Engineer: The target is a peptidase M17 leucyl aminopeptidase N-terminal domain-containing protein from a Deltaproteobacteria bacterium.

Target sequence: MKVHLLKPDLHQIDTVNTDTFALCLFEEDRPPRGLCGLVDWRLCGRISKMILDGQALGRLRESVLTPAYGRLPCNRLVIFGLGSRQDFSLNRAREVSWFLCDTLRKLKAPSFAIALPGSPVTALSPRARMEVFLEEAIRVFGAEDASVVQEVFVCEPTEVHRELSEAIGMVTRKLKAIWR

Starting minibinder: DTLEEKKKIIKEKFPGYDVDVKYDEDDGSFYFEIDANGKYYHLYPDDDDDDDDVLDELMEWAATLLDLQ

Backbone model:
Amino acid sequence: MKVHLLKPDLHQIDTVNTDTFALCLFEEDRPPRGLCGLVDWRLCGRISKMILDGQALGRLRESVLTPAYGRLPCNRLVIFGLGSRQDFSLNRAREVSWFLCDTLRKLKAPSFAIALPGSPVTALSPRARMEVFLEEAIRVFGAEDASVVQEVFVCEPTEVHRELSEAIGMVTRKLKAIWR
Amino acid sequence: DTLEEKKKIIKEKFPGYDVDVKYDEDDGSFYFEIDANGKYYHLYPDDDDDDDDVLDELMEWAATLLDLQ
């Protein structure tokens, strides 16, 4: 599994070679924020419509699977609920990261693009959220068998890319020590 | 008519699971709701499928998400 860092902008989402966009949504996100908002812009407001119609509530353990309808060069979108912004914590970020990875494993997605759960709204450390996400991803995708997941694209502002790269290095070394 | 028939097919296909099919009048298509083991899935089909292909596609996704292979 290779992890890439991208910028959360329209050019990047139009050009990334990914099978799936895995998006996150707080219950209070009206309209969608961050990467989910950029993707919604390319979908001509379809995610916003789902939110207004009550089809995407942002609840914990909720996911909405939808095709891209030819609007992005990917096969599908999955929208994961984060719950309430007020209750968001690193424990919630871990839970969502696990549910996201478990769902994508079942769908046999060979690649996916995300923003870290909670971006850009949460004040929680990007490093901490990256570590939590990678720990869950490695546990779900790589513990026992060859995973189908080959590439993960993490869309976060350039200002945090160095600390996210450090988090990738730290988790990777920790995993090799455990499995060896 | 057809929606109630589809609901019956789904209940028979996924016994013991809370799986339902609904119709979105704005999109003119069916979608699935799955409530299983504290997880909630809403599944939307490709807009190019006819009704029979839509039902088959959604049932395949449901079986995958429920680990029924």

How does this design sit?

Analyst: Its third strand pairs with the target backbone at Arg61, Ser63 and Leu65. Side chains from that strand reach target Met50, Gln55 and Val64 on one side and Trp98, Phe99 and Asp102 on the other. The binder's second helix lies against target Leu65 and Leu107. All structures and outcomes here come from computation, with no experimental measurement.

Engineer: What does K39T/L43N, in the third strand, do in the first round?

Analyst: It is predicted to be severely damaging, with no reliable bound arrangement. Binder Lys39 lay against target Trp98 and Phe99 and formed a salt bridge with Asp102, while binder Leu43 covered target Leu65. Short polar replacements probably serve neither role, though their effects cannot be separated.

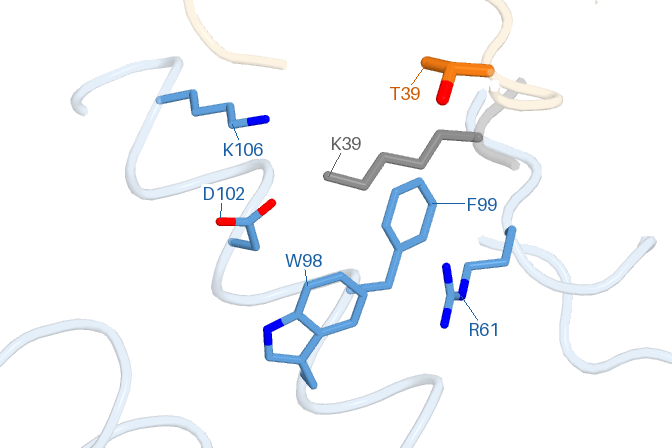
K39T laid onto the earlier pose near target Trp98, Phe99 and Asp102, with the old side chain gray, the new one orange and target residues blue. The close-ups each come from a single predicted structure, whose polar contacts are dashed; only those that persist from model to model count as bonds in the text.

Engineer: What about Y44L, farther along that strand?

Analyst: Predicted affinity rises, and this becomes the running best. Leucine keeps tyrosine's backbone pairing and its packing against target Met50, Gln55 and Val64, giving up the Thr66 contact and a hydrogen bond to Gln55. Binder Asp24 now bonds to that glutamine. A purely nonpolar side chain may suit this largely greasy patch better.

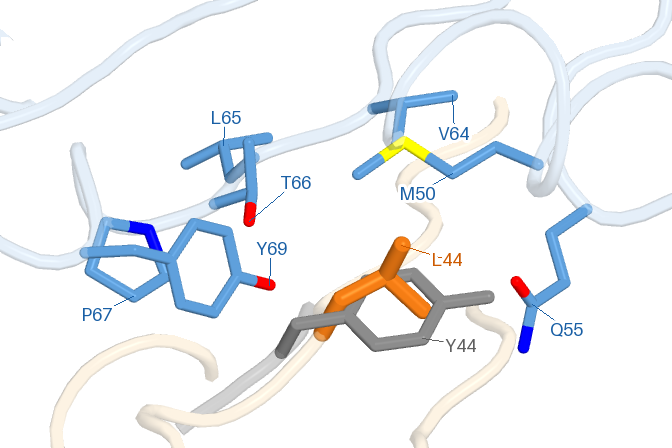
Y44L beside target Met50, Gln55 and Val64.

Engineer: And W61Y, in the second helix?

Analyst: It is predicted to be tolerated, with no gain, so tryptophan stays. Tyrosine still covers target Leu65 and exchanges Thr66 for Leu107, suggesting that either ring can shield this hydrophobic surface.

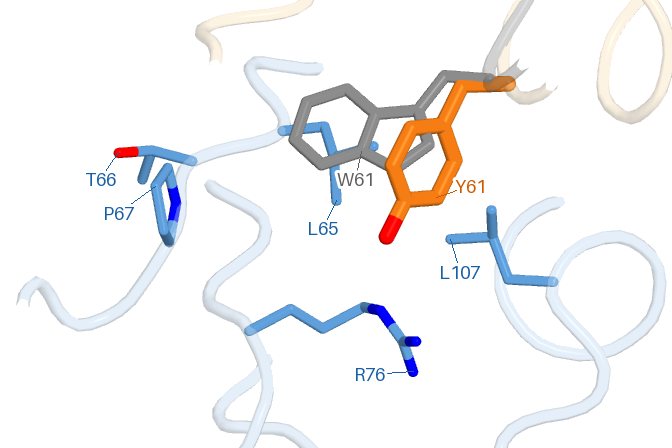
W61Y near target Leu65, Thr66 and Leu107.

Engineer: How does L65E in the same helix fare?

Analyst: It is predicted to destabilize the complex greatly, leaving the binder's placement uncertain. The binder's leucine nestled against target Leu65 and Leu107. Burying a carboxylate there would probably cost it its surrounding water with little in return.

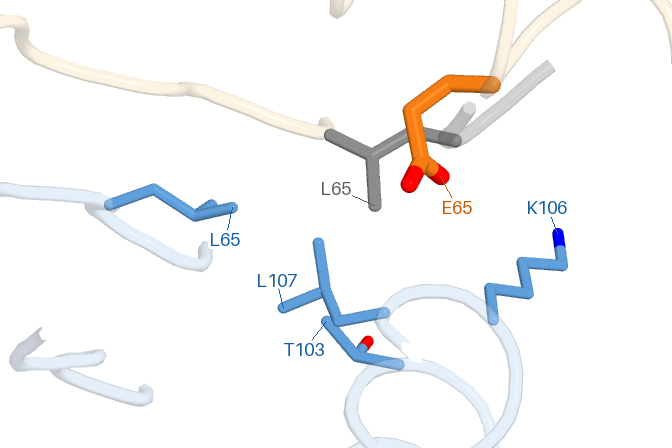
L65E overlaid on the earlier pose by target Leu65, Lys106 and Leu107.

Engineer: Back in the third strand, what happens with Y41W?

Analyst: The variant is predicted to bind more weakly. Tryptophan keeps tyrosine's contact with target Phe99 and adds hydrogen bonds to Ser63 and Thr103, but binder Tyr31, Tyr40 and His42 each lose a contact. The larger ring may shift its neighbours.

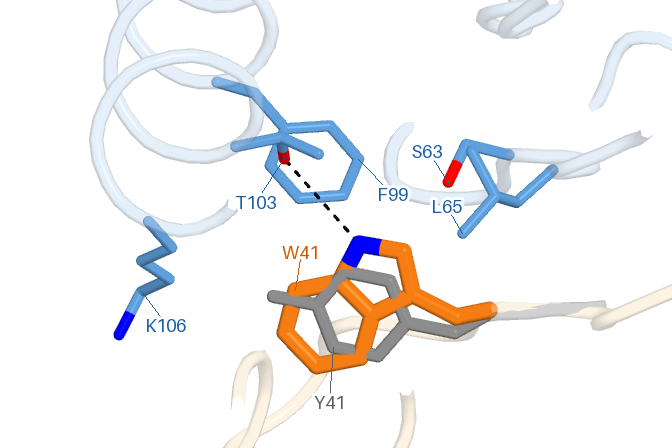
Y41W among target Ser63, Phe99 and Thr103.

Engineer: What follows from Y31G, in the second strand?

Analyst: Predicted affinity falls. Tyrosine rested on target Gln55, whereas glycine makes no lasting contact. Glycine is also a poor strand former, so it may loosen the binder's sheet.

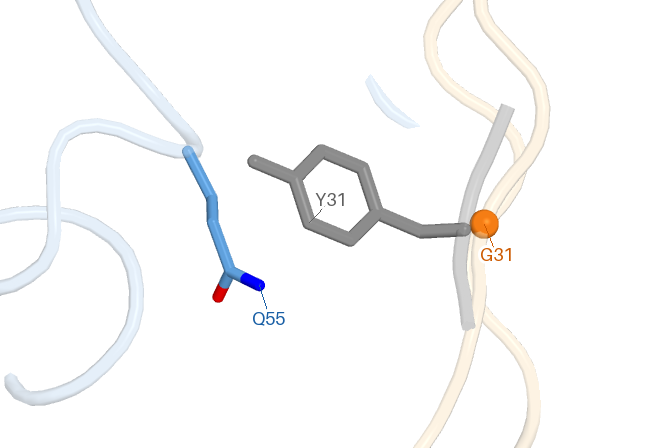
Y31G opposite target Gln55.

Engineer: What does H42W do in the paired strand?

Analyst: Predicted affinity falls sharply. Histidine hydrogen-bonded to target Arg59 and the backbone of Gln55. Tryptophan retains the strand pairing and the packing on target Glu62 and Val64, but loses both bonds. The spot seems to favor a compact polar ring.

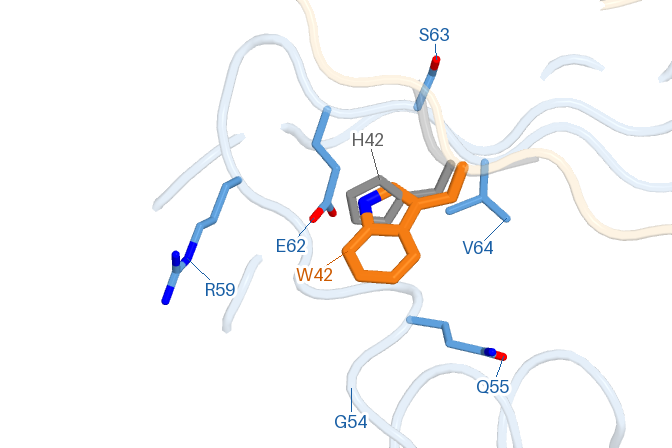
H42W with target Gln55, Arg59, Glu62 and Val64.

Engineer: And L44F?

Analyst: Predicted affinity is essentially unchanged, so leucine remains. Phenylalanine touches the same target Met50, Gln55 and Val64, and adds Thr66. Since this ring fits, the original tyrosine's drawback may have been its hydroxyl more than its bulk.

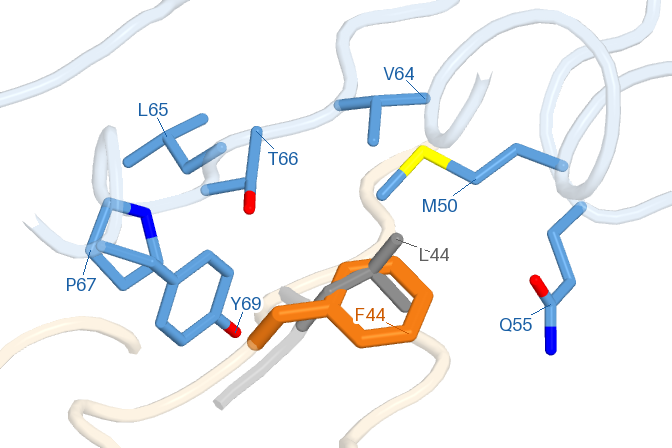
L44F against target Met50, Gln55, Val64 and Thr66.

Engineer: How about L44I/W61H, spanning strand and helix?

Analyst: The pair is predicted to destabilize the complex. Isoleucine holds target Met50 and Val64 and trades Gln55 for Thr66, while histidine loses tryptophan's hold on target Leu65 and Thr66. I suspect the histidine, but this round alone cannot assign the cause.

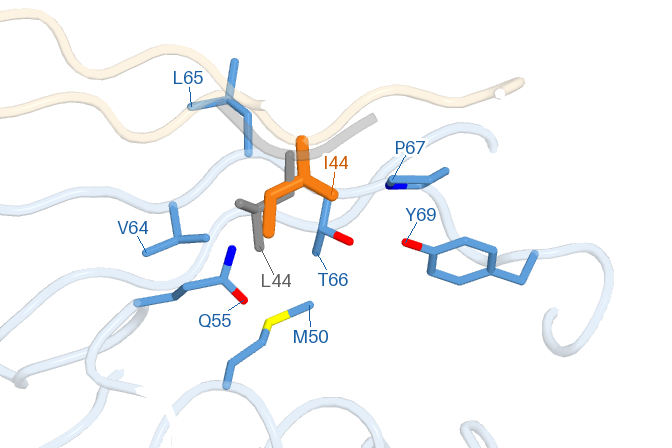
L44I near target Met50, Val64 and Thr66.

Engineer: What comes of T64D, in the second helix?

Analyst: This design is predicted to bind more tightly and takes over as the running best. Threonine lay against target Leu107, while aspartate forms a salt bridge with Lys108. An acid plausibly complements this lysine-bearing edge of the site.

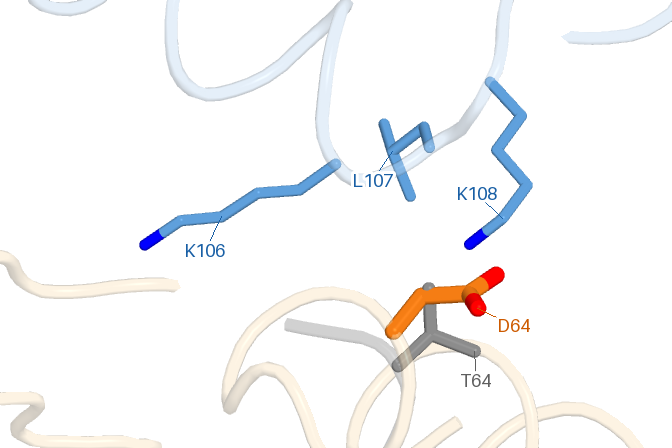
T64D beside target Lys106, Leu107 and Lys108.

Engineer: And D64E at that same position?

Analyst: It is predicted to be damaging, so aspartate stays. The salt bridge to target Lys108 disappears, and glutamate only grazes Arg76, Lys106 and Leu107. Charge alone seems insufficient, as the longer, more flexible side chain may position it poorly.

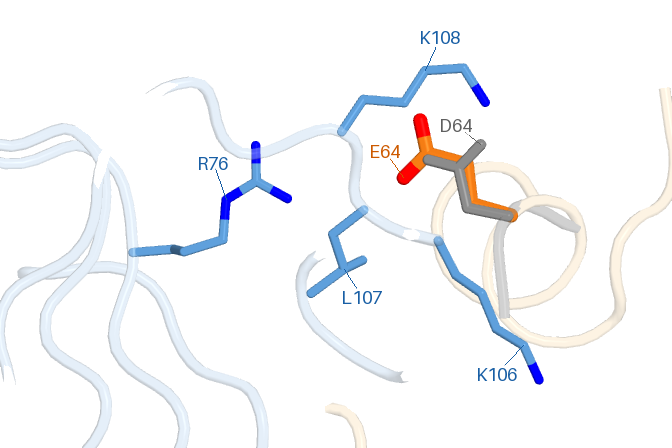
D64E near target Arg76, Lys106, Leu107 and Lys108.

Engineer: What does D46N do in the loop after the third strand?

Analyst: It is predicted to be neutral and is not kept. Aspartate only brushed target Pro67 and Tyr69, and asparagine settles against Pro67. The charge here appears to matter little.

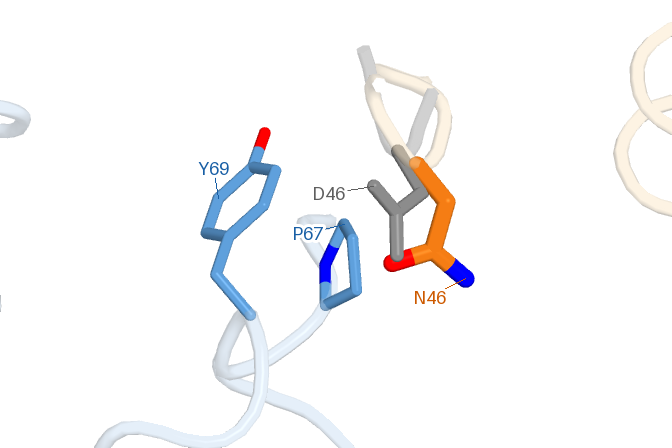
D46N by target Pro67 and Tyr69.

Engineer: What about K39I?

Analyst: The binder is predicted to bind far more weakly. Isoleucine scarcely reaches target Ser63 and loses lysine's contacts with Trp98, Phe99 and Asp102. Lysine probably fits because its long carbon chain lies along the aromatic rings while its charged tip meets the acid.

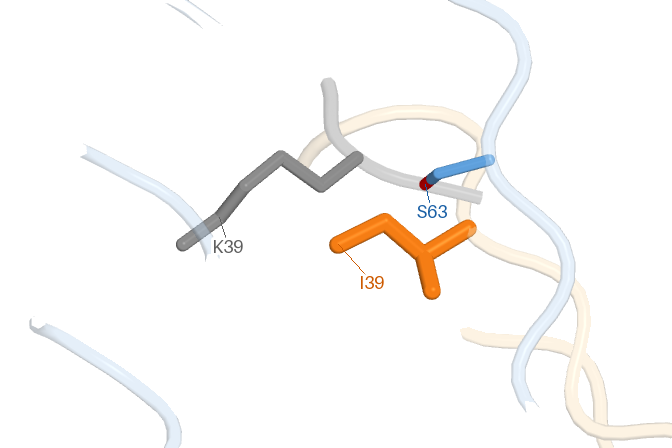
K39I near target Ser63, with the old binder laid onto the new pose.

Engineer: And L44I by itself?

Analyst: It is predicted to be tolerated without improving the running best. Isoleucine preserves leucine's packing on target Met50, Gln55 and Val64 and adds a backbone hydrogen bond to Thr66. That points to W61H as the earlier pair's liability, although the binder has since gained Asp64.

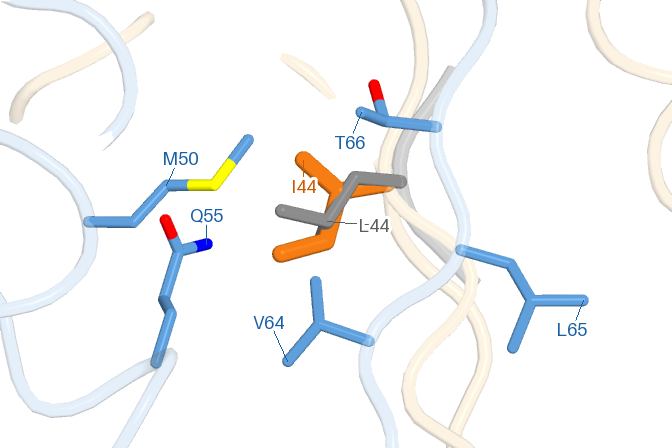
L44I with target Met50, Gln55, Val64 and Thr66.

Engineer: How does P45A/D64N, in loop and helix, turn out?

Analyst: Predicted affinity falls. Binder position 45 only skims the target with either residue, while uncharged asparagine cannot keep the salt bridge to target Lys108. That loss is a likely cause, but removing proline could also loosen the loop.

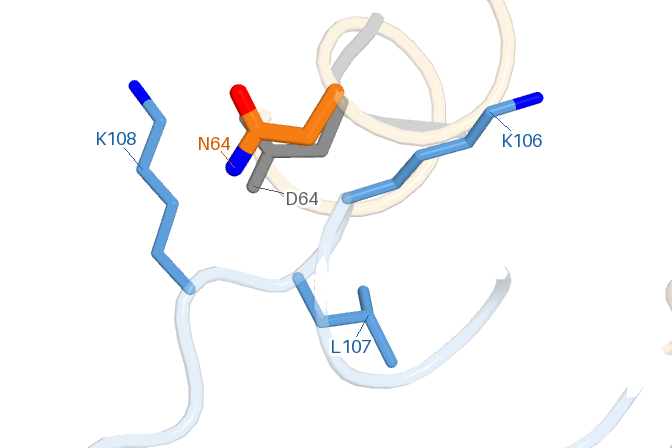
D64N beside target Lys106, Leu107 and Lys108.

Engineer: What about D47P/D67G, in that loop and near the C-terminus?

Analyst: The combination is predicted to be advantageous and becomes the running best. Proline gives up a salt bridge with target Arg46 and leans on Tyr69. Glycine drops one with target Lys106 and makes no persistent contact. Proline might steady the loop, but the contacts do not fully explain the gain, and neither mutation can be credited alone.

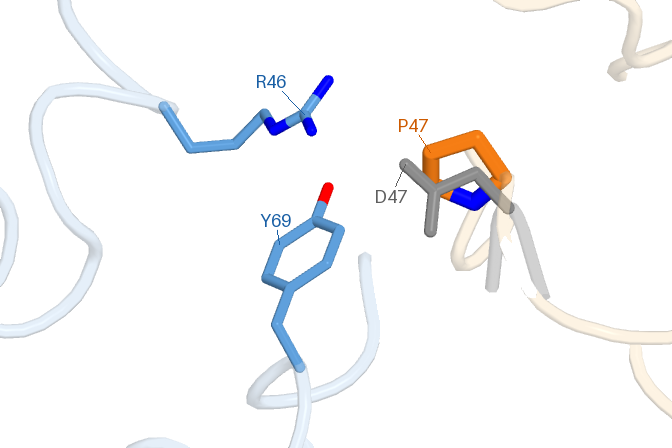
D47P near target Arg46 and Tyr69.

Engineer: And Y40T/Y41H, in the paired strand?

Analyst: Together they are predicted to weaken binding. Threonine keeps the backbone pairing but loses tyrosine's packing on target Glu62. Histidine still touches target Phe99 and bonds to Ser63, but loses Thr103. Binder Lys39 also loses its bridge to target Asp102. Either smaller side chain could be responsible.

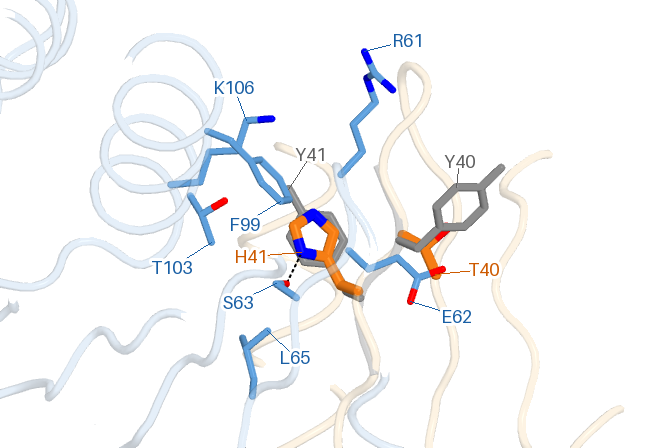
Y40T/Y41H near target Glu62, Ser63, Phe99 and Thr103.

Engineer: What does L44T do?

Analyst: It is predicted to destabilize the complex severely. Threonine stays paired with the backbone of target Leu65 and touches Thr66, but leucine's contacts with Met50, Gln55 and Val64 vanish. It is probably too short and polar for this patch.

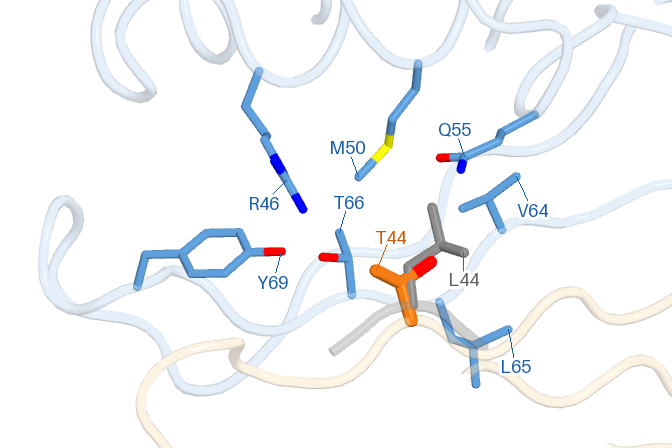
L44T facing target Met50, Gln55, Val64 and Thr66.

Engineer: Which design comes out best overall?

Analyst: The one carrying Y44L/D47P/T64D/D67G. It is predicted to bind much more tightly than the start, with a confidently modelled interface.

Final sequence: DTLEEKKKIIKEKFPGYDVDVKYDEDDGSFYFEIDANGKYYHLLPDPDDDDDDVLDELMEWAADLLGLQ

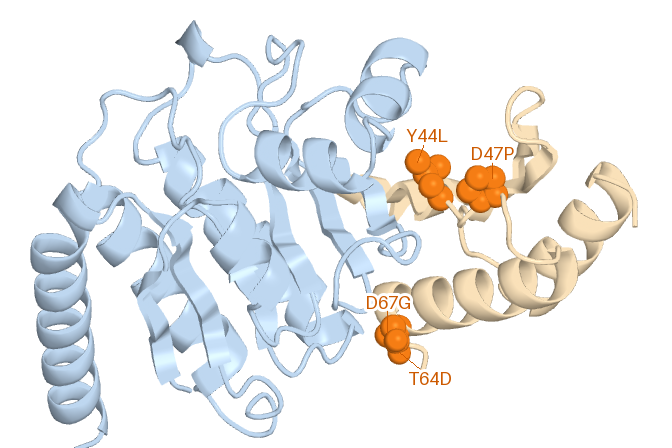
The whole final complex, with the target pale blue, the binder pale orange and side chains that differ from the start as orange spheres.

Engineer: So what does this target want from a binder?

Analyst: The predictions favor a strand paired with target Arg61, Ser63 and Leu65. Along it, they favor lysine at binder position 39 for target Trp98, Phe99 and Asp102, tyrosine at 41 for Phe99, and histidine at 42 beside Val64. Position 44 needs a substantial hydrophobic side chain against target Met50 and Val64, whether leucine, isoleucine or phenylalanine.

In the binder's helix, they favor tryptophan or tyrosine at 61 and leucine at 65 to cover target Leu65 and Leu107, with aspartate at 64 for Lys108. Binder Pro47 and Gly67 are supported only as a pair.

They argue against short branched residues at binder position 39, tryptophan at 41 or 42, threonine at 44, glutamate at 64 or 65, and glycine at 31.